The target is a YcfA-like protein: MSKLPVISGKECIKALKKVGFVVFRQRGSHITMIREDPQCQVTIPNHKTVAKGTLRAIIRQADLTVDEFTKLL

The starting antibody Fv, numbered sequentially along each chain: VH: EVQLQQSGPVLVKPGASVKISCKASGYSFTRYSIHWVRQSNGKSLEWIGRIDAGDGETSYKHNFKDKASLTVDKSSSTAYMELHSLTSEDSAVYYCARHPFLYWGQGTTLTVSS VL: QAVVTQESALTTSPGETVTLTCRSSTGAIGEVEQVNWVQEKPDHLFTGLIAGNTQRYPGVPARFSGSLIGDKAALTITGAQTEDEAIYFCALFYDNVYVFGGGTKLTVL

All structures and outcomes here are computed predictions, with no affinity measured.

What happens with heavy H99G in CDR-H3 and light N53D in CDR-L2? The modelled interaction gets weaker. Heavy H99 rests against target F24, a contact glycine cannot keep. Light D53 turns a faint contact with target K17 into a salt bridge, but light E31 loses its own bridge to that lysine, so the new charge may merely replace an existing one.

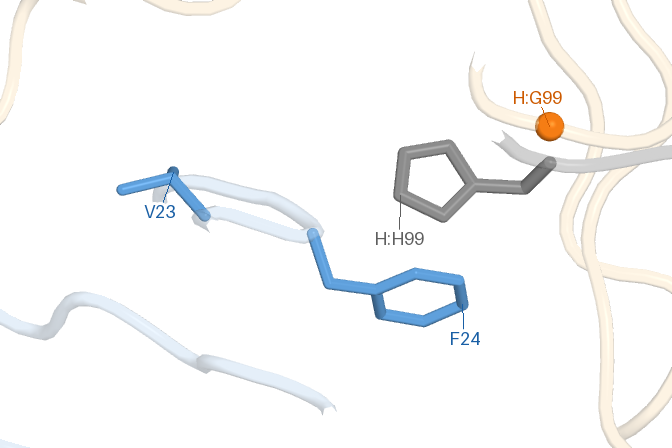
Heavy H99G beside target V23 and F24, with the old side chain gray, the new one orange and target residues blue. Throughout, dashed lines are the polar contacts of just the one model drawn; the text counts only contacts that most of the models share.

How do heavy S33H in CDR-H1 and light Y57K in CDR-L2 compare with the start? Predicted binding is about the same. Histidine lies against target F24 as serine does, and neither residue at light 57 steadily reaches the target. A few contacts appear around target G20, V22 and V23 without an evident benefit.

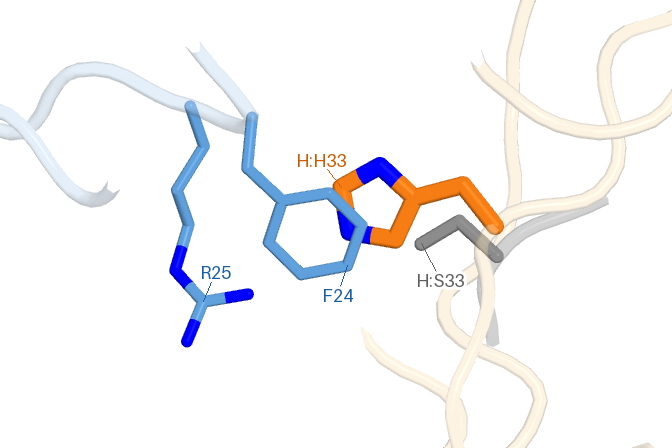
Heavy S33H near target F24 and R25.

What follows from heavy R98Y in CDR-H3 with light E31Q in CDR-L1? The pair is predicted to diminish binding sharply, and the variant cannot be placed reliably. Originally heavy R98 forms a salt bridge with target E36, and light E31 with target K17. Both replacements are neutral and cannot make these bridges, though either swap could be responsible.

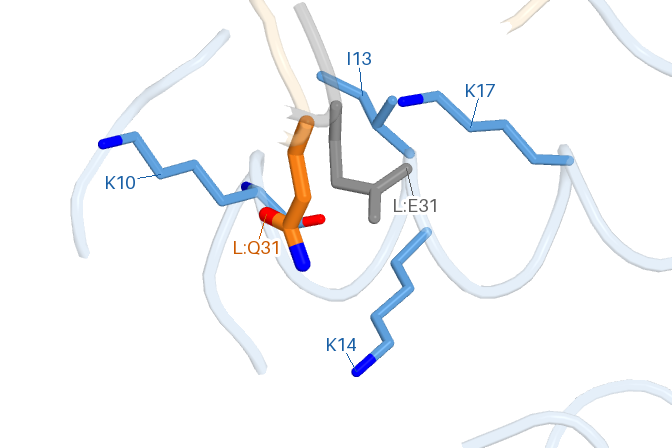
Light E31Q with target K10, I13, K14 and K17.

What about heavy R50V and heavy E57D, both in CDR-H2? The modelled interaction weakens. Valine removes a positive charge close to target R25 and touches target F24, while aspartate keeps the glutamate's salt bridges to target R25 and R27. These contacts look favorable and do not explain the loss.

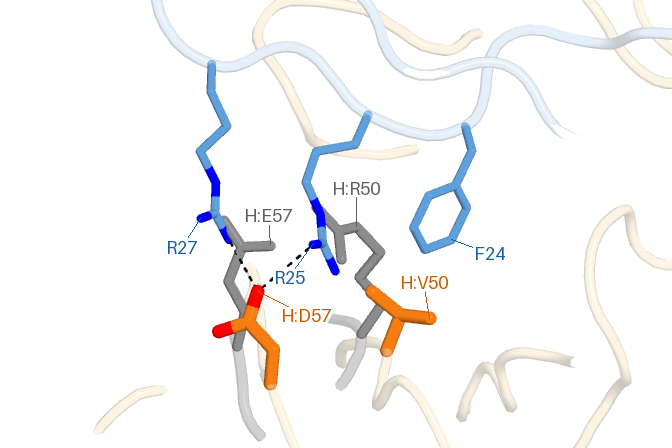
Heavy E57D and R50V beside target F24, R25 and R27.

Where do heavy H99L and the CDR-L3 swap light N96T lead? Predicted binding falls steeply, with no dependable structure of the complex. In the start, heavy H99 meets target F24 and light N96 hydrogen-bonds to the backbone of target Q26. Leucine is branched and nonpolar, and threonine has less reach than asparagine; either might fit poorly.

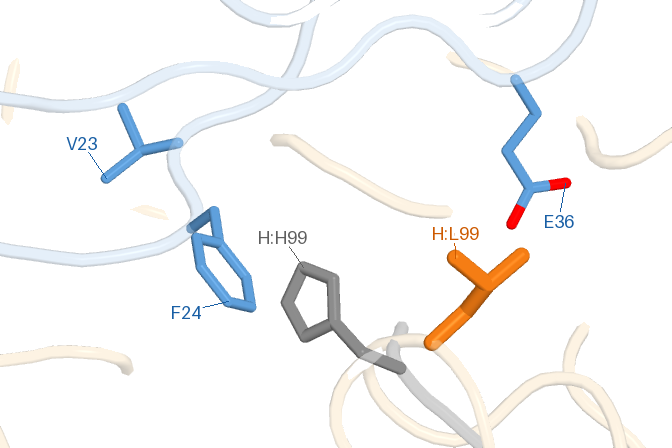
Heavy H99L, laid onto the earlier design's pose, with target V23, F24 and E36.

What is the effect of heavy R31Q in CDR-H1 plus light G30I in CDR-L1? The modelled interaction gets much weaker. Glutamine keeps the arginine's contacts with target Q39, while isoleucine loses the glycine's slight contact with target K17. That lysine also loses its salt bridge to light E31 and hydrogen bond to light Q34. Replacing a flexible glycine may distort the loop, though that swap is not tested alone.

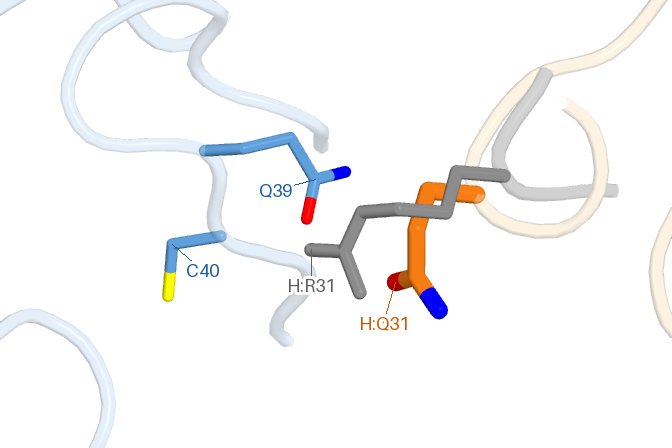
Heavy R31Q next to target Q39 and C40.

How does the design respond to heavy R31M and light Q34W in CDR-L1? Predicted binding drops greatly, and the variant's placement is uncertain. Heavy R31 originally touches target Q39, while light Q34 hydrogen-bonds to target K17 and the backbone of V23. A bulky tryptophan may not fit that polar spot, but the methionine could also contribute.

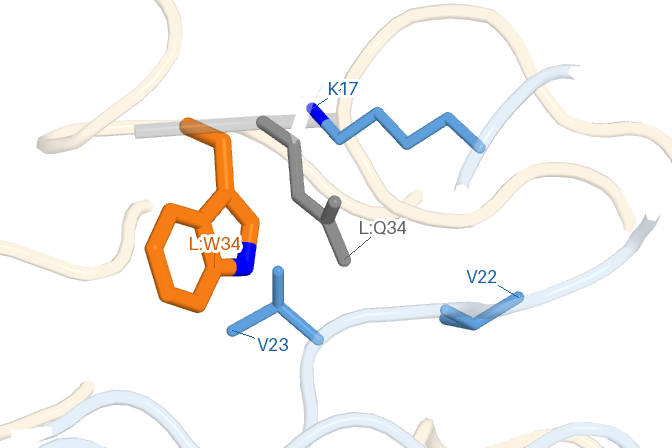
Light Q34W alongside target K17, V22 and V23.

What do heavy Y32F in CDR-H1 and light Q34D do? They leave the modelled interaction essentially unchanged. Aspartate converts the hydrogen bond with target K17 into a salt bridge and keeps the contacts with V23. Phenylalanine extends the tyrosine's contact with target E36 to I34 and Q39, but heavy R31 loses its backbone hydrogen bond to Q39. Gains and losses may cancel.

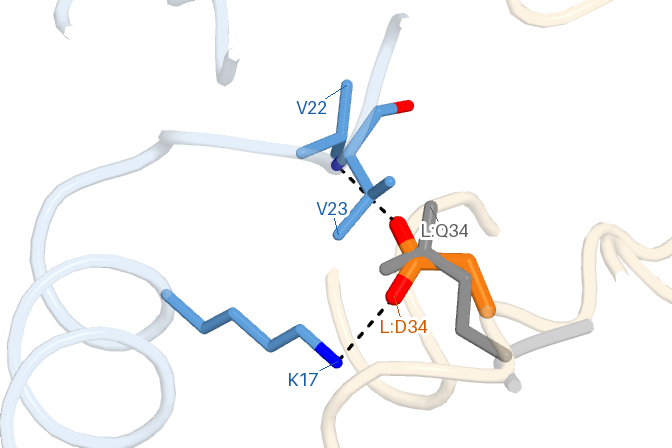
Light Q34D with target K17, V22 and V23.

What if heavy H99G is paired with light N96D? Predicted binding holds about level, so the start remains the best design so far. Glycine again gives up target F24 and only grazes E36. Aspartate keeps the hydrogen bond to the backbone of target Q26 and lies closer against that residue, perhaps offsetting the missing histidine.

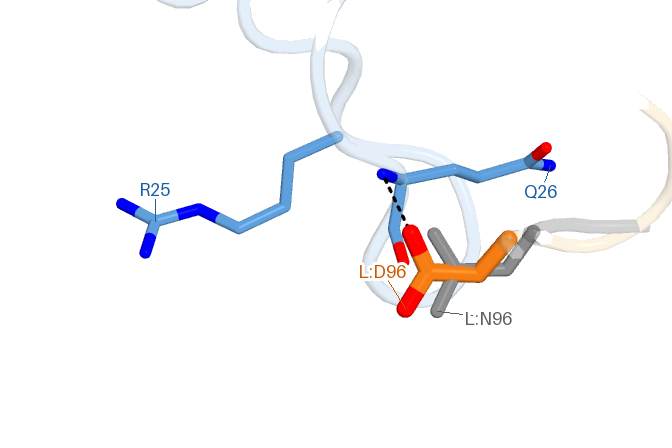
Light N96D near target R25 and Q26.

How do light Q34D and light N96D fare together? The modelled interaction gets stronger, and this variant becomes the best design so far. Light D34 gains the salt bridge to target K17, light D96 adds contact with target Q26, and both keep their hydrogen bonds to the target backbone. Nearby, heavy D55 pairs with target R25. Added negative charge plausibly suits this basic surface. Each swap's earlier partner may have masked a benefit, or the two may be needed together.

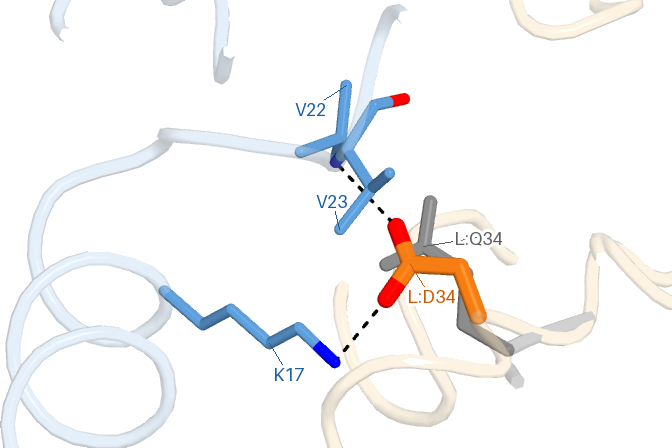
Light Q34D facing target K17, V22 and V23.

On this new background, what comes of heavy S33M and light E31W? Predicted binding hardly moves, and neither swap is kept. Methionine touches target F24 as serine does. Tryptophan gives up the salt bridge to target K17 but lies along K14 and K17 and retains the backbone hydrogen bond. That bridge thus seems dispensable here, perhaps because light D34 also pairs with K17.

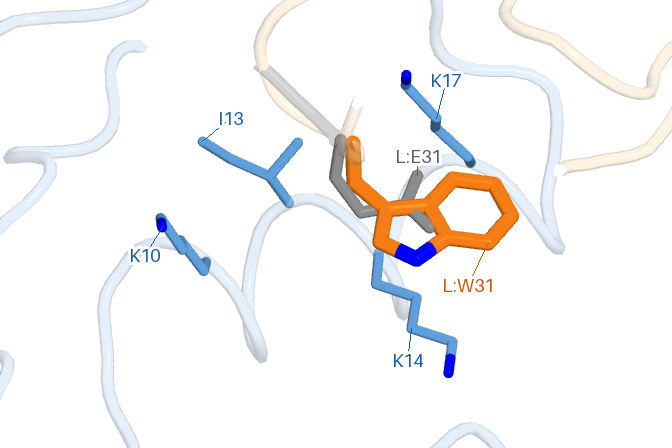
Light E31W among target K10, I13, K14 and K17.

What results from heavy D52Y in CDR-H2 and light G52Y in CDR-L2? The modelled interaction is far weaker, and no trustworthy arrangement emerges. Before the swaps, heavy D52 touches target F24 and forms a salt bridge with R25, while light G52 brushes target K17 and V22. The tyrosines remove a matching charge and add bulk where there may be little room.

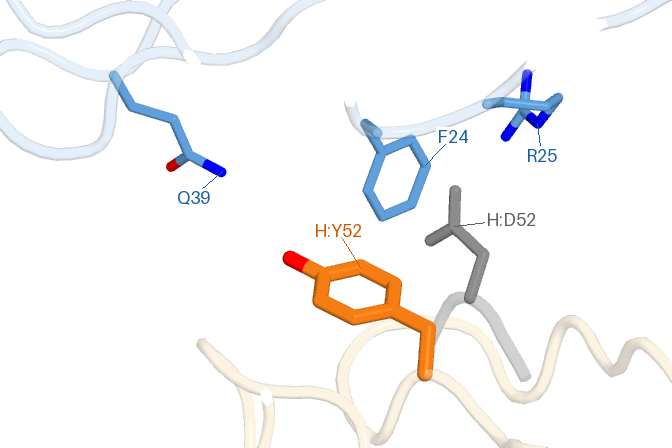
Heavy D52Y with target F24, R25 and Q39.

What about light D96S and light Y98W, both in CDR-L3? They are predicted to diminish binding. Serine still hydrogen-bonds to target Q26, and tryptophan makes fuller contact with target V23 than tyrosine does. However, an acidic group near the target's arginines is gone, as are the salt bridges from heavy D55 to target R25 and light E31 to target K17. Poorer charge pairing may outweigh the added contact.

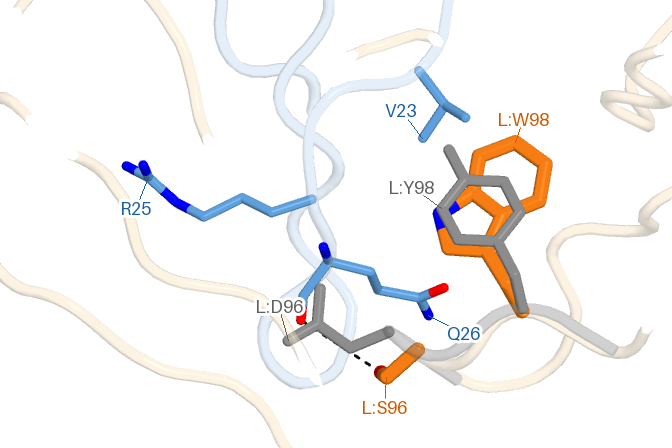
Light D96S and Y98W beside target V23, R25 and Q26.

What changes with heavy S33D and the CDR-H3 swap heavy F101R? The pair is predicted to boost binding, and both swaps join the best design so far. Aspartate keeps the contact with target F24 and adds a salt bridge to R25, although heavy D55 loses its own. Where phenylalanine has no lasting contact, arginine reaches target V22 and hydrogen-bonds to the backbone of G20. Either swap, or both, could supply the gain.

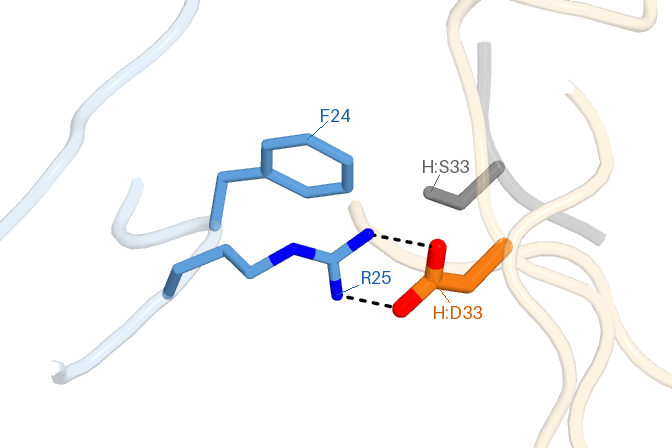
Heavy S33D next to target F24 and R25.

From there, how do heavy Y32A and light F93D in CDR-L3 perform? The modelled interaction becomes weaker. Alanine loses the tyrosine's contact with target I34 and hydrogen bond to E36. Aspartate only skims target V23, where phenylalanine covers V23 and F24. Light D96 gains a salt bridge to target R25 but loses its hydrogen bond to the Q26 backbone. The acid seems a poor substitute for a ring on this nonpolar patch, though the alanine may share the blame.

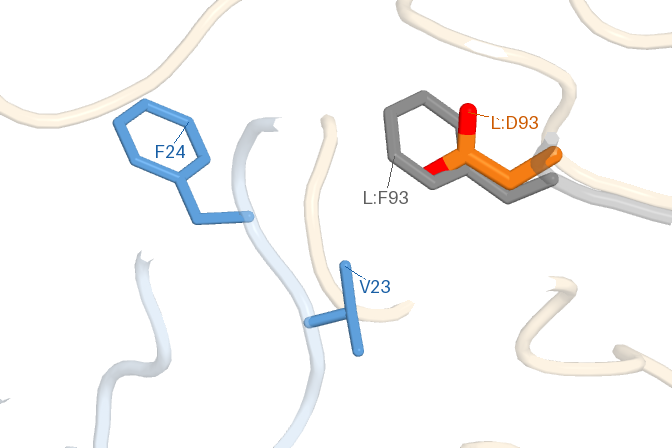
Light F93D near target V23 and F24.

What is the outcome of heavy S28T in CDR-H1 with light D95N in CDR-L3? Predicted binding stays much as it is, and the swaps are not retained. Faint contacts become hydrogen bonds, from threonine to target Q39 and from the asparagine's backbone to target Q26, while light E33 loses its backbone bond to target K17. Such bonds may gain little over bonds to water.

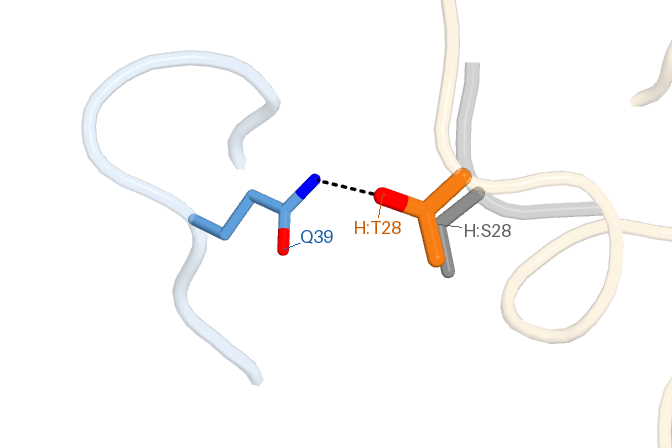
Heavy S28T beside target Q39.

What happens with heavy D33W and light G52R? The modelled interaction weakens greatly. Tryptophan lies against target F24 and R25 but cannot keep the salt bridge. Light R52 goes beyond the glycine's faint contacts to touch target V22 and bond to the backbone of G20, while heavy R101 loses that same bond, suggesting the arginines compete. Light E31 also loses its bridge to target K17.

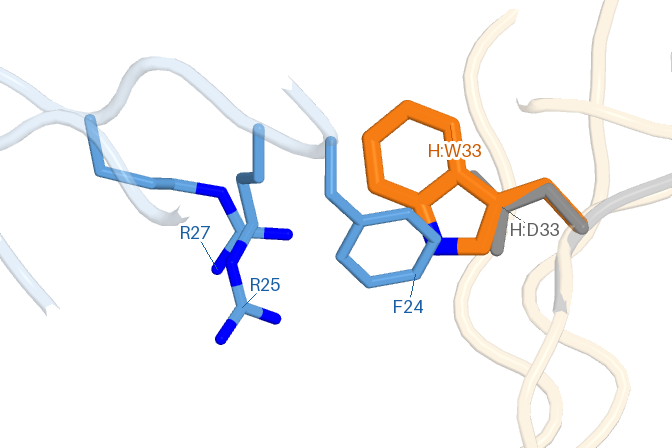
Heavy D33W with target F24, R25 and R27.

The best design overall carries light Q34D and N96D with heavy S33D and F101R. Its interface is confidently modelled, and it is predicted to bind far more strongly than the start.

Its sequence is: VH: EVQLQQSGPVLVKPGASVKISCKASGYSFTRYDIHWVRQSNGKSLEWIGRIDAGDGETSYKHNFKDKASLTVDKSSSTAYMELHSLTSEDSAVYYCARHPRLYWGQGTTLTVSS VL: QAVVTQESALTTSPGETVTLTCRSSTGAIGEVEDVNWVQEKPDHLFTGLIAGNTQRYPGVPARFSGSLIGDKAALTITGAQTEDEAIYFCALFYDDVYVFGGGTKLTVL

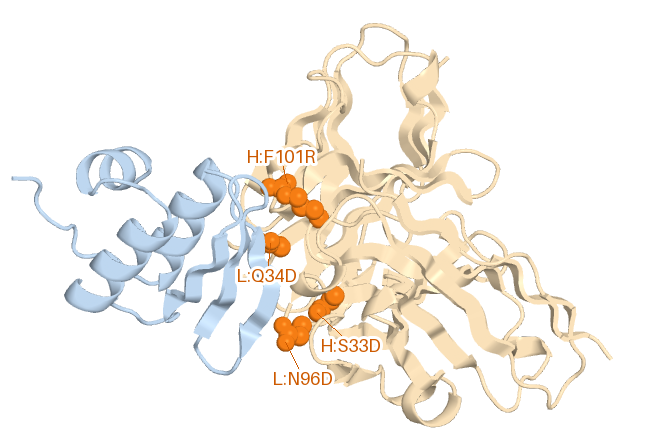
The final complex, with the target pale blue, the binder pale orange and side chains that differ from the start as orange spheres.

The predictions favor a binder that meets this target's basic residues with acids while covering the nonpolar strand between them. Light D34 and E31 pair with target K17, although tryptophan is tolerated at light 31. Heavy D33 and D52 pair with target R25, and heavy E57 and light D96 with R27. The acidic target E36 takes the opposite charge, from heavy R98.

Target V22, V23, F24 and I34 suit rings and nonpolar surfaces, supplied by light F93 and heavy Y32, H99 and P100. Polar groups fasten the exposed target backbone: heavy R101 at G20, light D34 at V23 and light D96 at Q26.

Since the swaps come in pairs, individual warnings are tentative. The predictions disfavor bulky replacements for light G30, G52 and D34 or heavy D52, removing the charge at heavy 98, and stripping the rings from heavy 32 and light 93. They also give little reason to add a contact that displaces an existing one.